Q: The target is an acylneuraminate cytidylyltransferase family protein from Campylobacterales, possibly one domain of it.

Target sequence: MATLTLAHSHSRFLSIIPARSGSKGLPDKNIKLLCGKPLLAWSIESALDSAYIDEVVVSTDSSVYADIAKSYGANVPFLRPESLSSDTTTTFDVLEHCIRFYKESLGKEL

Starting nanobody, numbered sequentially along the chain: QVQLQESGGGLVQAGGSLRLSCAASGSLLGITQMGWYRQAPGKQREFVAISYRRKIMYAGSVKGRFTISRDNAKNTVYLQMNSLEPEDTAVYYCNVVDSRGPYWGQGTQVTVSA

Backbone model:
């Protein structure tokens, strides 16, 4: 009788949630409460509910937002530099910064 | 009103093992998540592992060495830490989330000597 050994999946996804404190239209919107939870917490929980996400990272310029994010199960391995926290900062800028951080500071290719 | 009791920390030589426990008591309502973070001197508190509903997630640096588990009847989460390295030295914090929000333990020190 042959022994079947299954290889584990290589499909791994990291969720990156951008959460800037200085939004022009609605200051501190990411920590405003909706049904007793900060809006940021709902975003984190939505990512945690996904079957394919192995880690939830919040990219924020705010240590207050970072503490809230960690309280709800996210990782915050860095604070986003102010140069990447402006109204002109794109989603791609945020993603590129995070990927570079993992490679350069943690030695991890994403 | 809600209390988290962490235990199991201590001093261990590299290659050794420790098992951390965190028991949650008090007026908890619908626990969705229990987990562990750690903070080494001079560093920010960092993610280690969580159990969210039926899903288990680990930081890459501990995957394969650490195992999270929970006993829902006792509202207790465990962290089995094997193959410990000096870089695992930190204060380990228990985190619990229920319908009202998050709670943190006071932390338990883990020290891994070379």
């Amino acid at each position: 009788m042959a022994t079947l050994t299954l290889a584990h999946s290589h499909s791994r996804f990291l969720s990156i949630i951008p959460a800037r404190s200085g939004s022009k239209g609605l200051p501190d919107k990411n920590i405003k409460l909706l049904c007793g939870k900060p809006l940021l917490a709902w975003s984190i929980e939505s990512a945690l509910d996904s079957a394919y996400i192995d880690e939830v990272v919040v990219s924020t310029d705010s240590s207050v937002y970072a503490d809230i994010a960690k309280s709800y199960g996210a990782n915050v391995p860095f604070l986003r530099p102010e140069s990447l926290s402006s109204d002109t900062t794109t989603t791609f800028d945020v993603l590129e910064h995070c990927i570079r951080f993992y490679k350069e500071s943690l030695g991890k290719e994403l | 009103q809600v209390q988290l009791q962490e235990s199991g920390g201590g001093l261990v030589q590299a290659g050794g093992s420790l098992r951390l426990s965190c028991a949650a008591s008090g007026s908890l309502l619908g626990i969705t998540q229990m987990g562990w973070y750690r903070q080494a001197p001079g560093k920010q508190r960092e993610f280690v592992a969580i159990s969210y509903r039926r899903k288990i997630m680990y930081a890459g640096s501990v995957k394969g060495r650490f195992t999270i588990s929970r006993d829902n009847a006792k509202n207790t989460v465990y962290l089995q830490m094997n193959s410990l390295e000096p870089e695992d030295t930190a204060v380990y914090y228990c985190n619990v989330v229920d319908s009202r929000g998050p709670y943190w333990g006071q932390g338990t020190q883990v020290t891994v000597s070379a």

A: All structures and binding outcomes here come from prediction, not from measurement.

Q: How does the nanobody fare with p.Tyr52Val + p.Gly101Ile?

A: It is predicted to bind far worse. In the starting design, Tyr52 in CDR2 lies against target Leu48 and Asp49 and hydrogen-bonds to the latter, while Gly101 in CDR3 grazes target Tyr72. The variant has no reliable placement. Valine lacks tyrosine's reach and hydroxyl, but either substitution could be responsible. The starting design remains the incumbent.

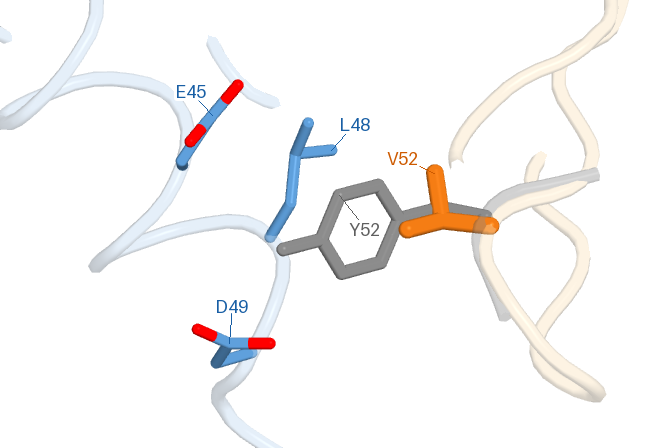
The p.Tyr52Val site, overlaid on the earlier pose near Glu45, Leu48 and Asp49, with the old side chain gray, the new one orange and target residues blue. The close-ups each come from a single predicted structure, whose polar contacts are dashed; the description keeps to bonds found in a majority of the models.

Q: What does p.Pro102Leu do in CDR3?

A: It is expected to reduce affinity sharply and is dropped. Pro102 rests against target Ser71 and Tyr72, and with leucine the complex becomes uncertain. Proline's compact ring may both fit this spot and hold the loop in shape.

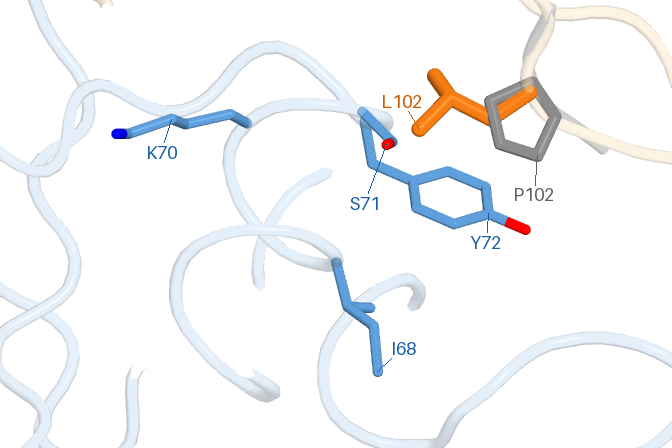
The p.Pro102Leu substitution, overlaid on the earlier pose beside target Lys70, Ser71 and Tyr72.

Q: And p.Ile50Ser + p.Val97Leu?

A: The pair is far inferior by the score, so the incumbent stays. Ile50 in CDR2 covers target Leu48 and Gly73, and Val97 in CDR3 meets target Tyr72. No dependable binding mode emerges for the variant. Serine gives up hydrophobic surface and leucine may crowd the tyrosine, but their effects cannot be separated.

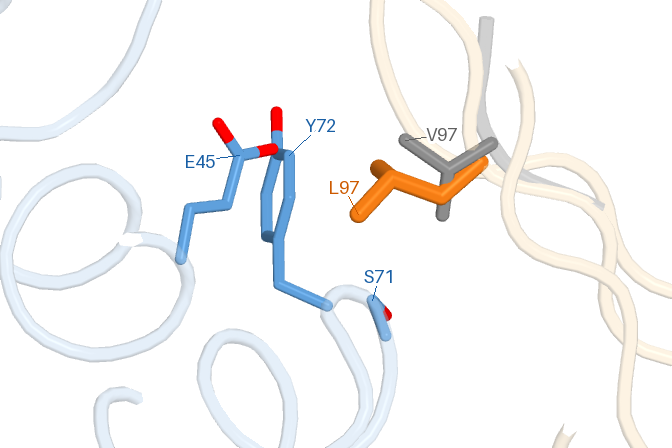
The p.Val97Leu site, superimposed on the earlier pose near target Glu45, Ser71 and Tyr72.

Q: What about p.Gly101Phe?

A: It is expected to enhance affinity and becomes the incumbent. Glycine only brushes target Tyr72, and phenylalanine makes no consistent target contact. Elsewhere, binder Arg100 now lies against target Gly36 and Lys37, and binder Asn95 against target Ser71, although binder Tyr52 loses its hydrogen bond to target Asp49. The benefit seems indirect, perhaps because replacing a flexible glycine settles CDR3 into a useful shape.

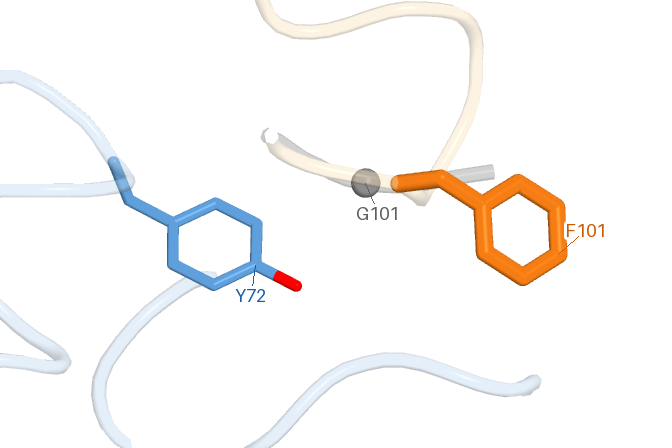
The p.Gly101Phe substitution, shown with target Tyr72.

Q: Where does p.Arg53Thr leave the design?

A: It is predicted to bind much worse and is discarded. Arg53 in CDR2 forms a salt bridge with target Asp49 in the starting design but only skims it in the incumbent. With threonine, the nanobody cannot be placed with confidence. So light a contact hardly explains the loss, though a positive charge near that aspartate may matter.

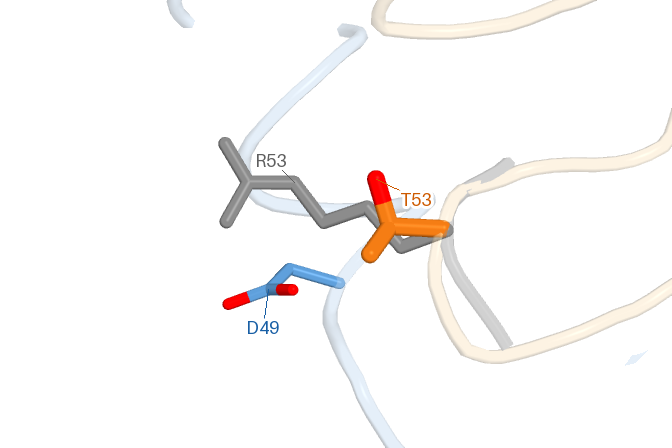
The p.Arg53Thr substitution, laid onto the earlier pose near target Asp49.

Q: How does p.Arg53Phe + p.Asn95Arg compare?

A: It is far inferior by the score and is not kept. Binder Arg53 again loses its charge near target Asp49. Asn95, at the base of CDR3, touches target Ser71 and hydrogen-bonds to its backbone, and arginine may be too long for that role. The variant's position is unresolved, and neither substitution can be blamed alone.

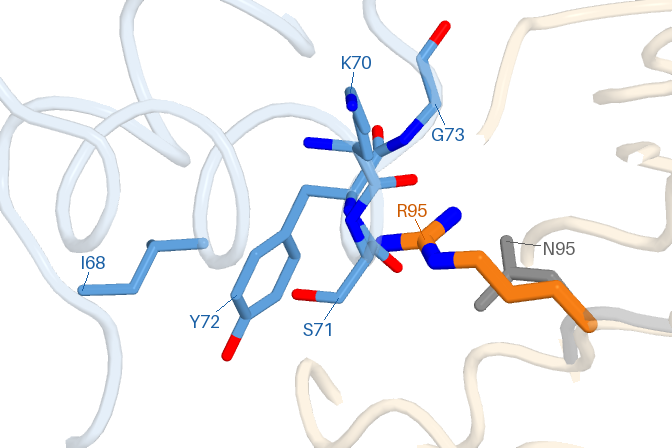
The p.Asn95Arg site, overlaid on the earlier pose near target Lys70, Ser71, Tyr72 and Gly73.

Q: What follows from p.Arg100Ile + p.Pro102Lys?

A: The pair is expected to reduce affinity greatly, leaving the incumbent in place. Binder Arg100 hydrogen-bonds to the backbone of target Cys35, lies along Gly36 and Lys37, and bonds through its own backbone to Tyr72. Binder Pro102 sits on target Ser71 and Tyr72. No convincing complex remains. Isoleucine cannot make a side-chain hydrogen bond, but the earlier proline replacement suggests that losing Pro102 could suffice.

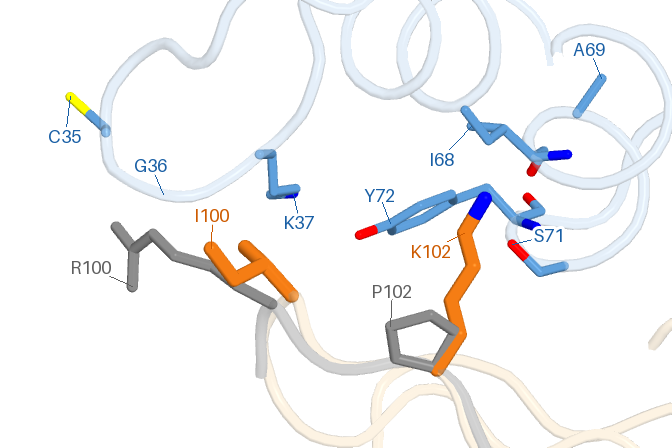
The p.Arg100Ile + p.Pro102Lys pair, laid onto the earlier pose near target Cys35, Gly36, Lys37, Ser71 and Tyr72.

Q: What happens with p.Gln33Asn + p.Tyr52Arg?

A: This variant is predicted to bind better, and both substitutions carry forward. In CDR1, Asn33 keeps glutamine's hydrogen bond to the backbone of target Tyr72. Where binder Tyr52 leans on target Leu48 and Asp49, arginine lies against Glu45 and Leu48 and forms salt bridges with Glu45 and Asp49. Its long, positively tipped chain suits this acidic helix face and plausibly explains the gain, though it is not tested alone.

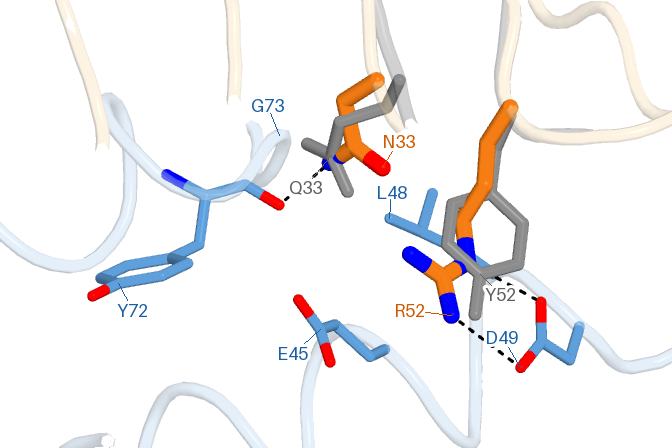
The p.Gln33Asn + p.Tyr52Arg pair with target Glu45, Leu48, Asp49 and Tyr72.

Q: And p.Met57Leu + p.Asn95Leu?

A: Predicted binding is about the same, so the incumbent stands. Met57 in CDR2 spans target Leu48, Ile53, Asp54 and Glu55, whereas leucine reaches only Asp54. Binder Leu95 still touches target Ser71 but cannot make asparagine's hydrogen bond, and binder Ile50 loses target Leu48. New hydrogen bonds, from binder Asn33 to target Glu45 and binder Trp104 to target Ser71, may offset these losses.

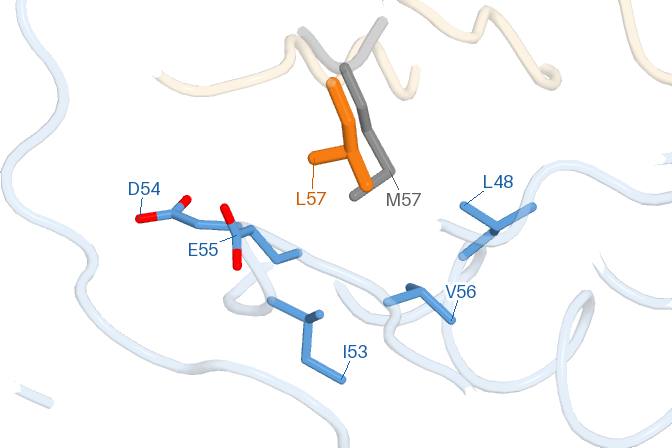
The p.Met57Leu site with target Leu48, Ile53, Asp54 and Glu55.

Q: What does p.Asn95His give?

A: It is inferior by the score and is set aside. Histidine preserves asparagine's contact and backbone hydrogen bond with target Ser71 and also reaches Tyr72, while binder Lys55 gains contact with target Leu48. These additions do not explain the decline, though a rigid ring may fit less comfortably here.

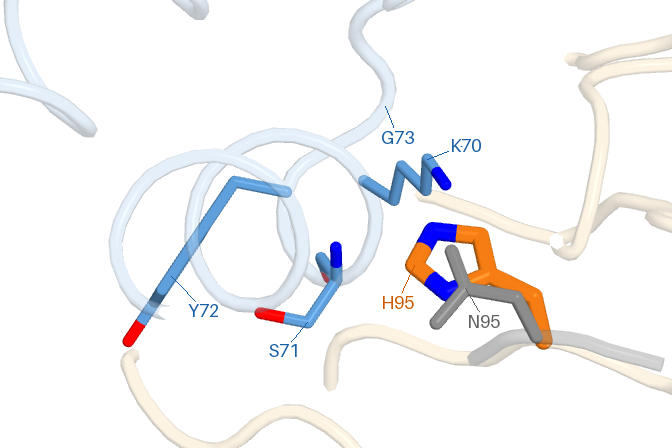
The p.Asn95His substitution among target Lys70, Ser71, Tyr72 and Gly73.

Q: How about p.Ile50Tyr?

A: It is predicted to bind far worse, and isoleucine stays. Binder Ile50 fits against target Leu48 and Gly73, whereas the tyrosine variant finds no trustworthy placement. Glycine lets a partner approach the backbone closely, so there may be too little room for an aromatic ring.

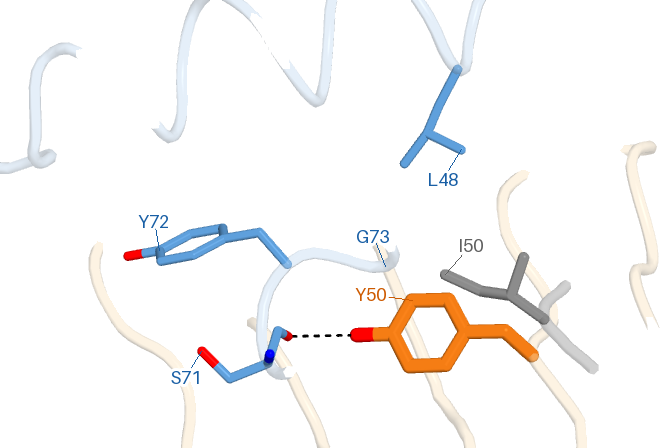
The p.Ile50Tyr substitution near target Leu48, Tyr72 and Gly73.

Q: What is the result of p.Asn33Leu + p.Met57Leu?

A: The pair is expected to enhance affinity and becomes the incumbent. Binder position 33 trades its hydrogen bond to the backbone of target Tyr72 for glancing contacts with Leu48, Tyr72 and Gly73. Binder Leu57 again keeps only target Asp54 of methionine's partners, and binder Ile50 loses target Leu48. The contacts do not account for the gain. Leu33 may suit its largely nonpolar surroundings, but neither substitution is isolated.

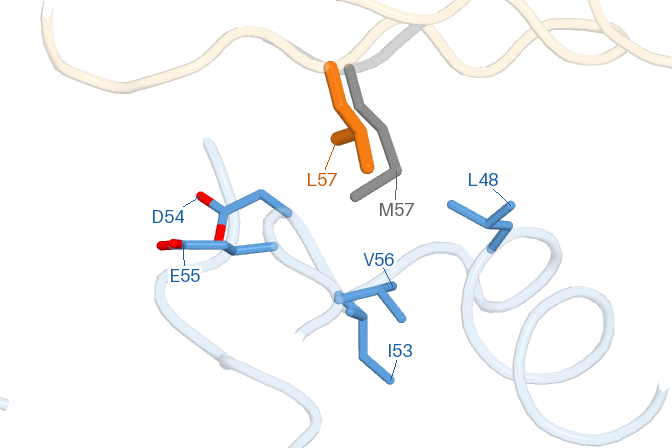
The p.Met57Leu site beside target Leu48, Ile53, Asp54 and Glu55.

Q: How does p.Leu33Asn + p.Arg100Leu fare?

A: It is far inferior by the score, and the incumbent holds. Binder Leu33 lightly touches target Leu48, Tyr72 and Gly73, while binder Arg100 lies along target Gly36 and Lys37 and bonds through its backbone to Tyr72. The variant yields no credible arrangement. Because earlier designs accommodate Asn33, suspicion falls more on Leu100, though that is an inference.

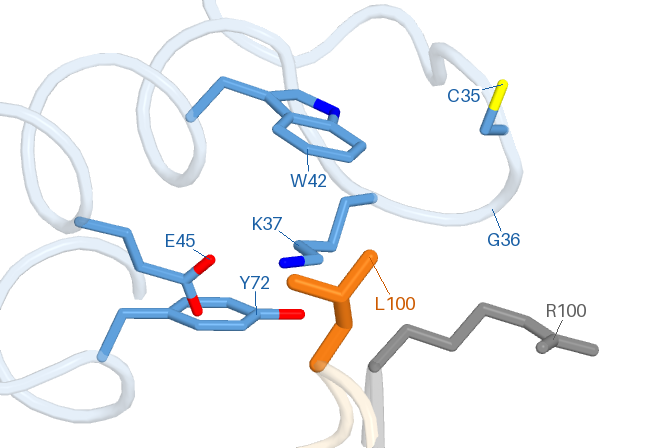
The p.Arg100Leu site, overlaid on the earlier pose near target Cys35, Gly36, Lys37 and Tyr72.

Q: And p.Arg52Tyr + p.Arg100Tyr?

A: This is predicted to bind worse, so both arginines stay. Binder Tyr52 touches target Glu45, Leu48 and Asp49, but a hydrogen bond replaces the salt bridge to Asp49. Binder Tyr100 retains arginine's contacts with target Gly36, Lys37 and Tyr72. Binder Ile50 gains target Leu48 and Gly73, and the backbone of binder Ser99 bonds to target Lys37. Losing the charge pair may outweigh these additions, although either substitution could contribute.

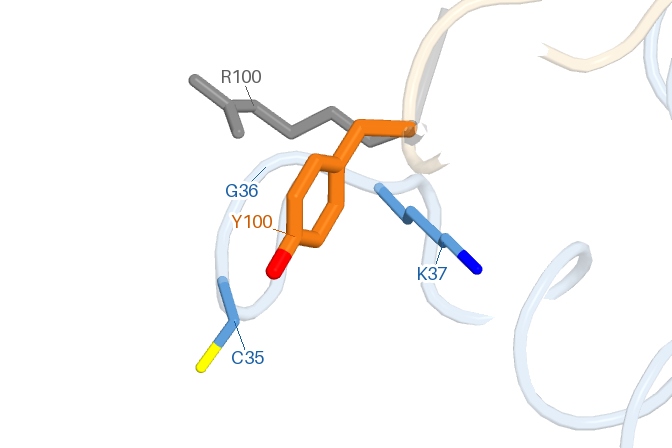
The p.Arg100Tyr site with target Cys35, Gly36 and Lys37.

Q: What does p.Leu33Phe do?

A: It is expected to reduce affinity steeply and is not adopted. Phenylalanine presses against target Leu48, Tyr72 and Gly73, which leucine only grazes, and binder Ile50 and Lys55 both gain contact with target Leu48. Closer contact does not explain the loss, unless the ring overfills a space that accepts glutamine, asparagine and leucine.

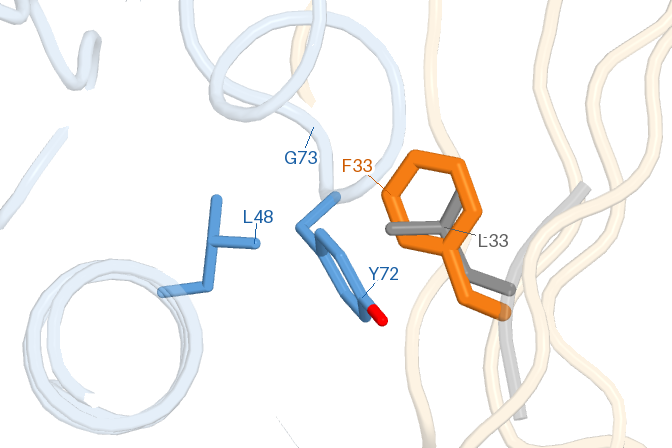
The p.Leu33Phe substitution with target Leu48, Tyr72 and Gly73.

Q: And p.Val97Met?

A: The variant is predicted to bind much worse, so valine stays. Binder Val97 sits against target Tyr72, and methionine leaves the docking uncertain. Together with the earlier variant containing Leu97, this suggests that longer side chains fit poorly here.

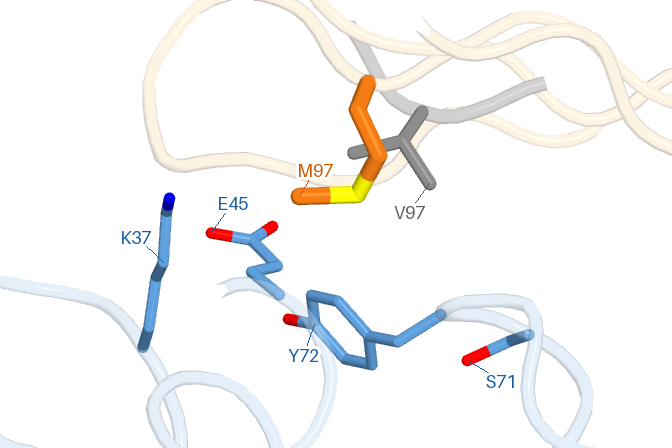
The p.Val97Met substitution, laid onto the earlier pose near target Lys37, Glu45, Ser71 and Tyr72.

Q: Which design is best overall?

A: It carries p.Gln33Leu + p.Tyr52Arg + p.Met57Leu + p.Gly101Phe and is far superior to the start by the score, with a moderately confident predicted interface.

Its sequence: QVQLQESGGGLVQAGGSLRLSCAASGSLLGITLMGWYRQAPGKQREFVAISRRRKILYAGSVKGRFTISRDNAKNTVYLQMNSLEPEDTAVYYCNVVDSRFPYWGQGTQVTVSA

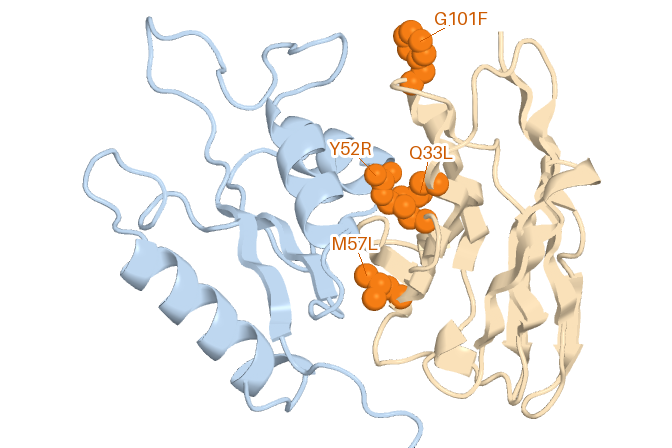
The whole final complex, with the target pale blue, the binder pale orange and side chains that differ from the start as orange spheres.

Q: What does this target want from a binder?

A: The predictions favor positive charge in CDR2, with Arg52 and Arg53 pairing with target Asp49, while binder Lys55 hydrogen-bonds to the backbone of target Leu48, Ser50 and Ile53. Against target Ser71 and Tyr72, they favor compact CDR3 residues: Asn95, Val97 and Pro102. Binder Arg100 extends the interface to target Gly36 and Lys37, apparently helped by Phe101. The framework's Tyr37, Arg45 and Trp104 meet target Lys70, and its Phe47 meets target Asn75, though none is varied.

Medium-sized aliphatic residues appear to suit binder positions 33, 50 and 57. The predictions argue against aromatic rings at 33 and 50, histidine at 95, longer chains at 97, and replacing Pro102 or the arginines at 52, 53 and 100, although some of that evidence comes from paired substitutions. Fit and charge appear to matter more than added contacts.